Side-chain replacements in a minibinder against an AsnC/Lrp ligand-binding domain

The starting design was a 94-residue minibinder that laid a strand along a strand of its target, a transcription regulator AsnC/Lrp ligand binding domain-containing protein, and rested a helix against the neighbouring target helix. All structures and binding effects described here were computed, and none were measured.

Target sequence: MGVVAFVSISLENHTEKLCHAFEAAVAAMPEVLACHNTTGQHDYLLHIVARDFDAYSEFVRNRLRTLPGVKELLSTLSMHEVKSSTKLHL

Starting binder: MVEVRLLERREIAPDVFRFRVEARSPEGRIKRENKIIRRIRRGGQDFYQLRIPFTPERRSGDPIADALLLVGLAAIVLLNGDIDELRFRFRPNN

The predicted pose of the binder on its target:
């Protein structure tokens, strides 16, 4: 039915100003159900739900690009309802 | 419109897949990349990971960079299904 994604975010630096700007930007994104400040390799973990793969792809391409200070993403997807039944439309 | 072709799909290590992809713009720019996708099996469920670096091209919304990003994400669907080849026609992001 939909796409559930967990996106790990690494920022370019860890200044309070950048972290605050990032958190504020994420708070404005309805696709993001939760944003967790994490320890370790990555700075944040986003829990994202999209109605389908096309919506998730659009979100990653267009919405996540606007987040301040992002160095890289690690996108982790579970495709519960998609098994080989449908070609993608991009 | 950017066209994308899958040049190679290979399991290069257990649960590690390489997709070699080519993107071509209408004005003739061509870029090829290797996309590495890792499968993680946890709790009876499969997860697919793709690293997405934020290069200057991706930050600016370059159509080829966007197409290569989308192909990387779409490759996860291919790994979850029995599809031999992936072909896209991809509209540039405005």
């Amino acid at each position: 039915m939909g796409v559930v994604a967990f996106v790990s975010i690494s920022l370019e630096n860890h200044t309070e100003k950048l972290c605050h700007a990032f958190e504020a930007a994420v708070a404005a994104m309805p696709e993001v159900l939760a944003c967790h400040n994490t320890t370790g390799q990555h700075d944040y973990l986003l829990h994202i739900v999209a109605r389908d793969f096309d919506a998730y792809s659009e979100f990653v391409r267009n919405r996540l690009r606007t987040l301040p200070g992002v160095k890289e993403l690690l996108s982790t997807l579970s495709m519960h309802e998609v098994k080989s039944s449908t070609k993608l439309h991009l | 419109m950017v066209e994308v072709r899958l040049l190679e799909r290979r399991e290069i290590a257990p649960d590690v897949f390489r997709f070699r992809v080519e993107a071509r713009s209408p004005e003739g720019r061509i870029k090829r990349e290797n996309k590495i996708i890792r499968r993680i099996r946890r709790g009876g469920q499969d997860f697919y990971q793709l690293r997405i670096p934020f290069t200057p091209e991706r930050r600016s919304g370059d159509p080829i960079a966007d197409a290569l990003l989308l192909v990387g994400l779409a490759a996860i669907v291919l790994l979850n299904g029995d599809i031999d080849e992936l072909r896209f026609r991809f509209r540039p992001n405005n």

Binder Y48, L50 and I52 paired through backbone hydrogen bonds with target L77, S75 and L73. Just beyond that strand, binder F54 lay against target L64, R65, V70 and L73. The binder's second helix covered target F53, Y56, S57, V60 and R61. Salt bridges joined binder R51, R59 and D66 to target E72, E12 and R65, respectively. Each design was compared with the reference, the best sequence up to that point.

The design containing F54I was predicted to bind more tightly than the start and became the reference. Isoleucine kept the backbone bond to target K71 and the packing on R65, V70 and L73, while trading contact with L64 for K71. A compact, branched side chain may have suited this patch better, even though binder R59 lost its salt bridge.

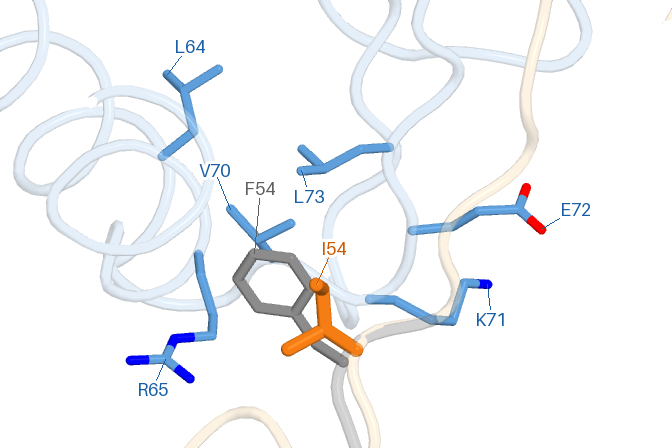
F54I beside target L64, R65, V70, K71 and L73, with the old side chain gray, the new one orange and target residues blue. Each close-up shows one of several predicted models, with close polar atoms joined by dashes; a bond that most other predictions lack is treated as absent in the text.

D46Y left predicted affinity about where it was and was not kept. Both side chains at this strand position only grazed target L77 and S78, so the ring apparently had little to engage.

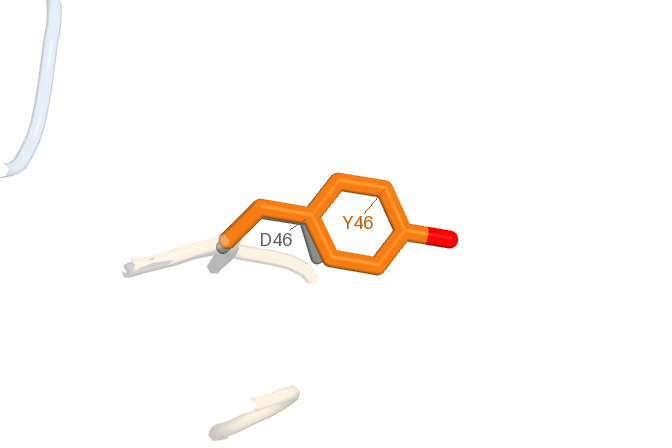
D46Y, with no target residue near enough to be drawn.

I52V was expected to weaken binding. Valine preserved the strand's backbone bond to target L73 and even packed against it. Elsewhere, binder Q45 lost its hydrogen bond to target S78, and binder L70 left target R61. The local contacts did not explain the loss.

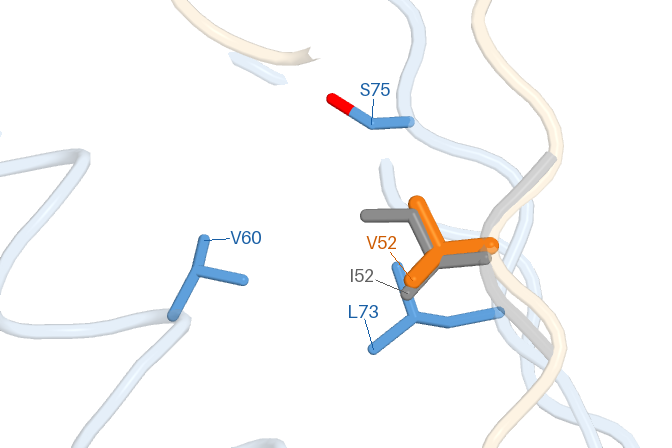
I52V with target V60, L73 and S75.

Variant V77R showed a computed gain in affinity and became the reference. Valine, on the second helix, had touched target F53 and M79. Arginine still packed against F53 and added a salt bridge to target D54, suggesting that its long stem served the aromatic surface while its charged tip reached the adjacent acid.

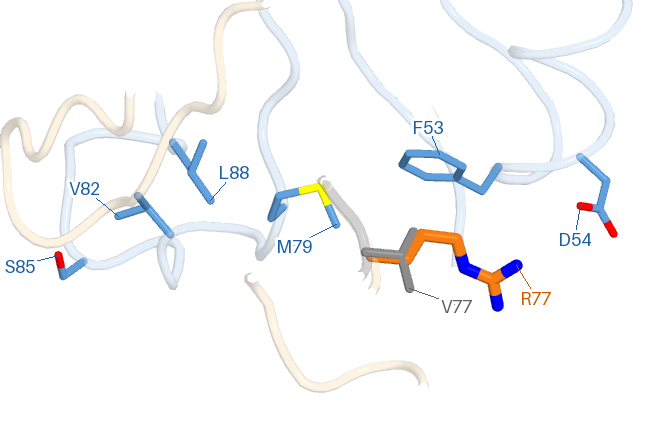
V77R with target F53, D54 and M79 among its neighbours.

The design combining R51I and L70D bound more loosely in the prediction. Isoleucine on the strand gave up the salt bridge to target E72 and contact with L74. Aspartate on the helix exchanged packing on target S57 and R61 for a salt bridge to R61, but binder D66 lost its own bridge to that arginine. Either replacement could have been responsible.

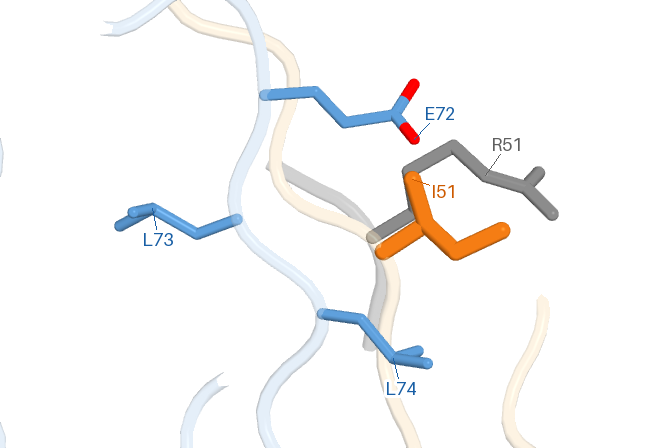
R51I with target E72, L73 and L74.

Together, L50A and L73F lowered modelled affinity. Alanine retained the strand's backbone bond to target S75, while phenylalanine on the helix added target Y56, S75 and L77 to existing contacts with F53, S57 and V60. The ring may have crowded the interface, or alanine may have removed support within the binder; the pair could not distinguish these.

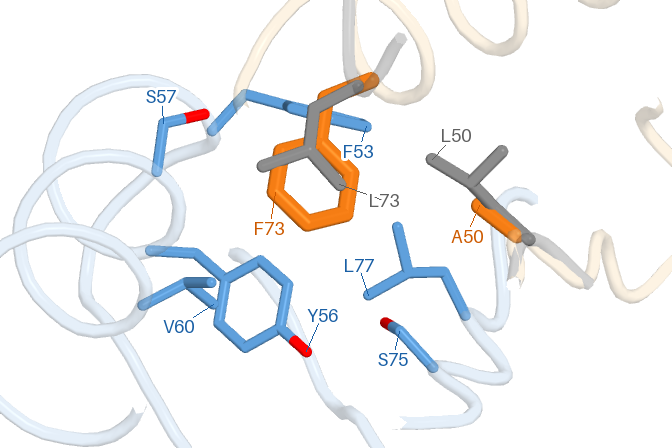
L73F and L50A with target F53, Y56, S57, V60, S75 and L77.

The expectation for I54L with L73I was weaker binding. Leucine in the loop stopped packing against target K71, and isoleucine on the helix traded target S57 for Y56. Both replacements preserved size and hydrophobicity, so branching probably mattered at one position or both.

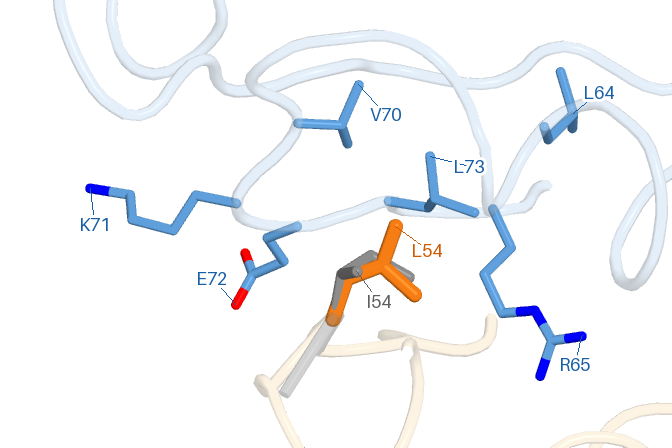
I54L with target R65, V70, K71 and L73.

Variant D46N brought no clear change in computed affinity. Like aspartate, asparagine made only glancing contact with target L77, S78 and M79, so the charge seemed dispensable. The reference still carried just F54I and V77R.

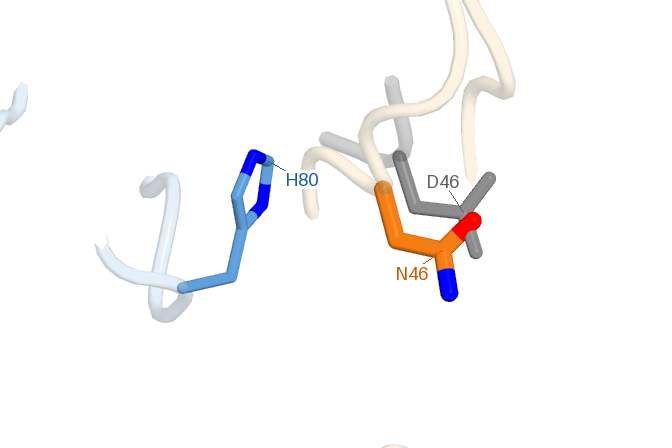
D46N near target H80.

The design containing I52R and I54F was predicted to bind far more loosely. Arginine added a hydrogen bond to target S75 but brought a charge beside the hydrophobic target L73. Phenylalanine reversed the earlier favourable replacement and lost packing on target K71, while binder D66 disengaged from target R61. The reversal probably contributed, though arginine's share was not isolated.

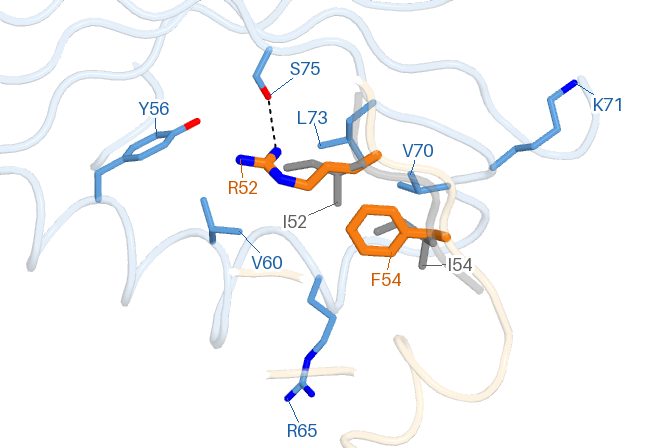
I52R and I54F with target R65, V70, K71, L73 and S75.

D66R reduced predicted affinity. Aspartate on the second helix had formed salt bridges with target R61 and R65. Arginine removed these and placed a positive charge beside both, making repulsion a likely explanation.

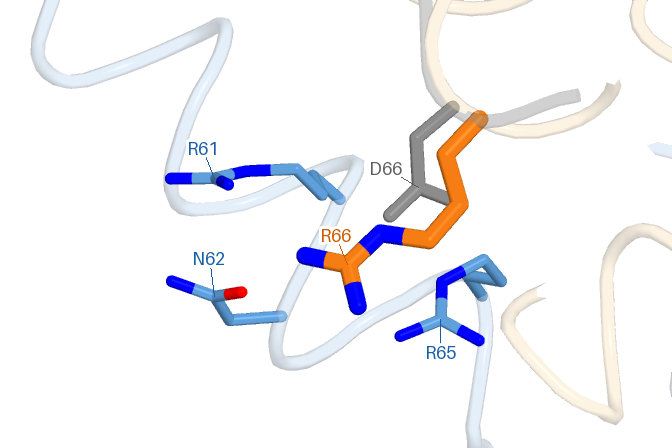
D66R with target R61, N62 and R65.

F47W with R58L was expected to strengthen binding, and both entered the reference. On the strand, tryptophan kept phenylalanine's contacts with target T76 and S78 and extended to V4, F6 and L77. In the first helix, leucine kept the backbone hydrogen bond to target R65 and added packing against it. Broader coverage of the sheet and removal of a positive charge near R65 were both plausible benefits, but neither replacement was tried alone.

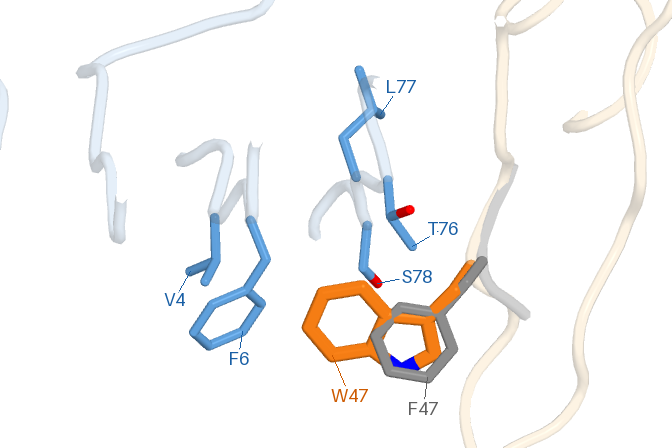
F47W with target V4, F6, T76, L77 and S78.

Variant A74E showed essentially unchanged affinity in the model and was set aside. Alanine on the second helix had only brushed target F53. Glutamate sat near the like charge of target D54 without an evident penalty, perhaps because it could turn toward solvent.

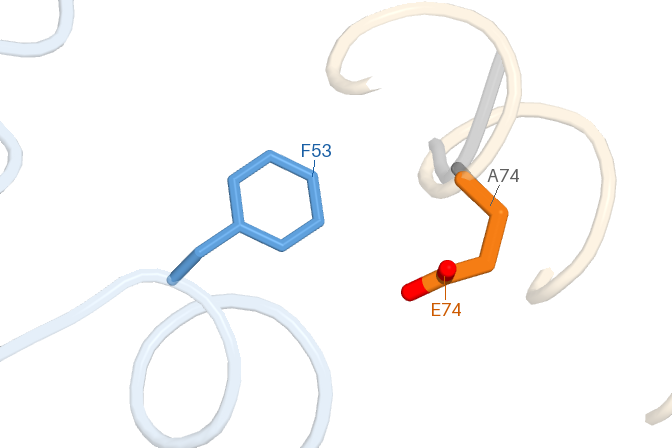
A74E near target F53.

The design containing L50W was modelled as a looser binder. Tryptophan kept the backbone bond to target S75 and added packing there, but binder L69 and L73 lost contact with target R61 and V60, respectively. The bulky ring may have displaced the helix.

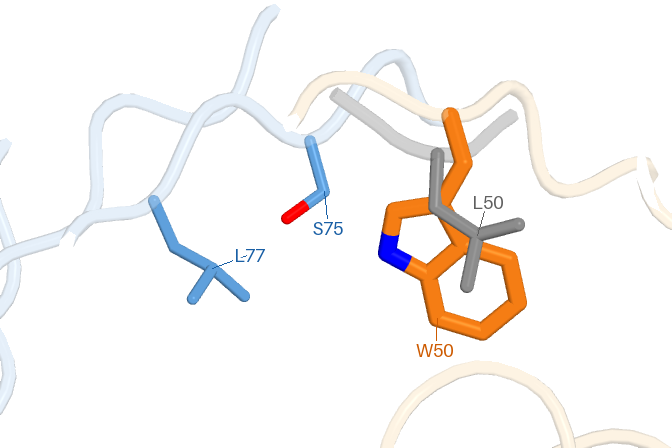
L50W with target S75 and L77.

R59Y left computed affinity much as it was and was not carried forward. This first-helix position exchanged a hydrogen bond to the backbone of target V70 for a backbone hydrogen bond with R65 and packing on T66, apparently an even trade.

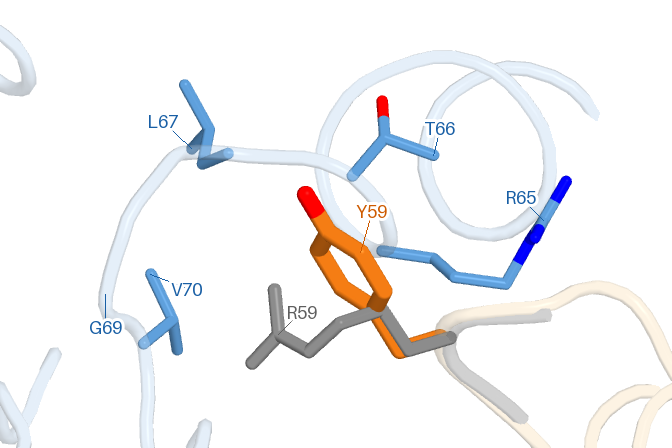
R59Y with target R65, T66 and V70.

A74Q was expected to make little difference to binding, and alanine stayed. Glutamine scarcely reached target F53 and D54, consistent with a position on the rim of the interface.

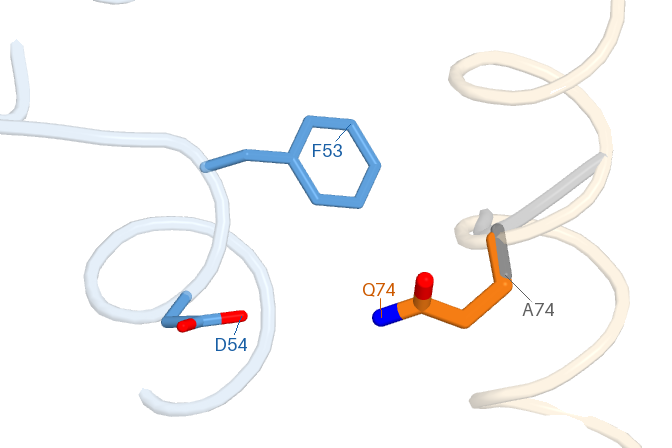
A74Q with target F53 and D54.

Variant Q45N gave no appreciable shift in predicted affinity and was not retained. The shorter amide on the strand lost the hydrogen bond to target S78 and only skimmed H80, suggesting that this bond contributed little.

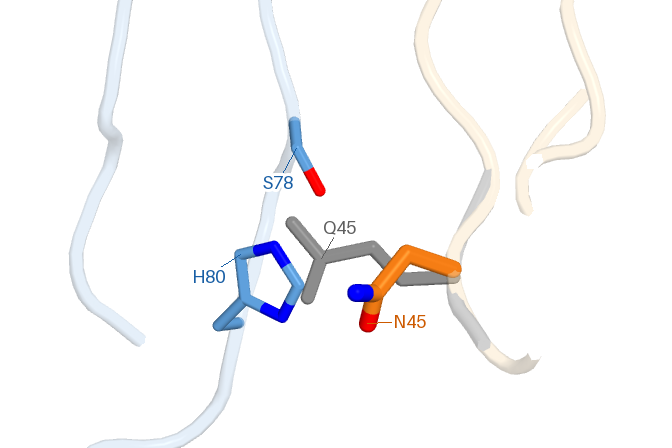
Q45N with target S78 and H80.

The design containing L70Y was predicted to bind about as tightly as the reference, which stood. Tyrosine kept the helix's contact with target R61 and added S57, while binder D66 stopped packing against R61. These changes may have cancelled.

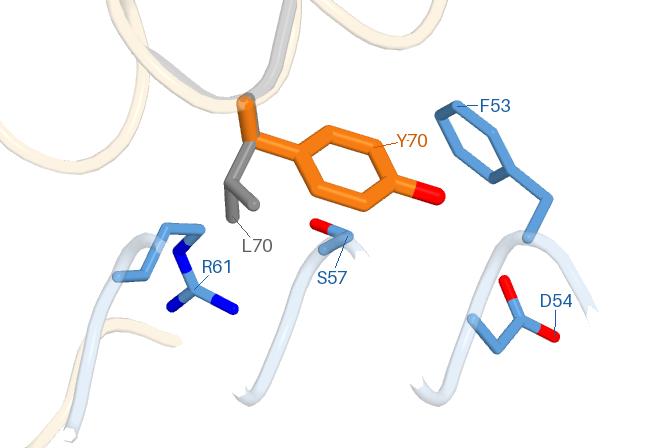
L70Y with target F53, D54, S57 and R61.

The best design overall carried F47W, F54I, R58L and V77R. Its predicted binding was far better than that of the start, and its interface was modelled with confidence.

Final binder: MVEVRLLERREIAPDVFRFRVEARSPEGRIKRENKIIRRIRRGGQDWYQLRIPITPELRSGDPIADALLLVGLAAIRLLNGDIDELRFRFRPNN

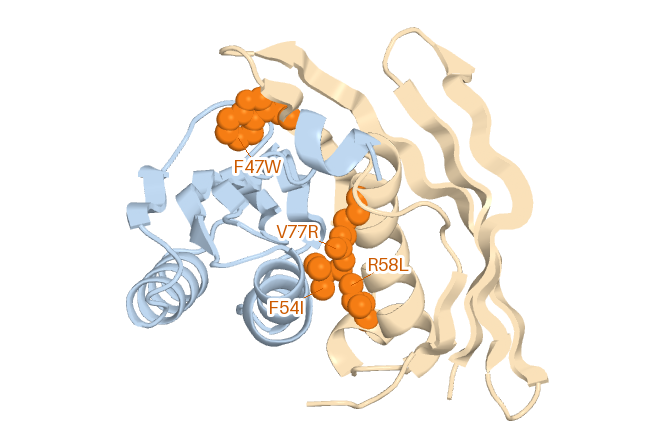
The final complex, with the target pale blue, the binder pale orange and side chains that differ from the start as orange spheres.

The predictions favoured a binder whose backbone at positions 48, 50, 52 and 54 paired with the target strand from L77 to K71. Along it, they preferred isoleucine at binder positions 52 and 54. They also favoured tryptophan at 47, over target V4 and F6, together with leucine at 58, against target R65. On the binder's second helix, they favoured complementary charges: aspartate at 66 facing target R61 and R65, and arginine at 77 lying across target F53 to reach D54. The best design also kept binder L50 and L73, and binder R51 opposite target E72, although positions 51 and 73 were varied only in paired replacements.

The predictions disfavoured a positive charge at binder position 66, tryptophan at 50 and valine at 52, and the pairing of arginine at 52 with phenylalanine at 54 fared especially poorly. Binder positions 45, 46, 59 and 74 tolerated the replacements tried without benefit, as did 70 with tyrosine. Added contact alone was a poor guide to predicted affinity, and between the strand and helix, medium-sized aliphatic side chains remained the best-supported choice.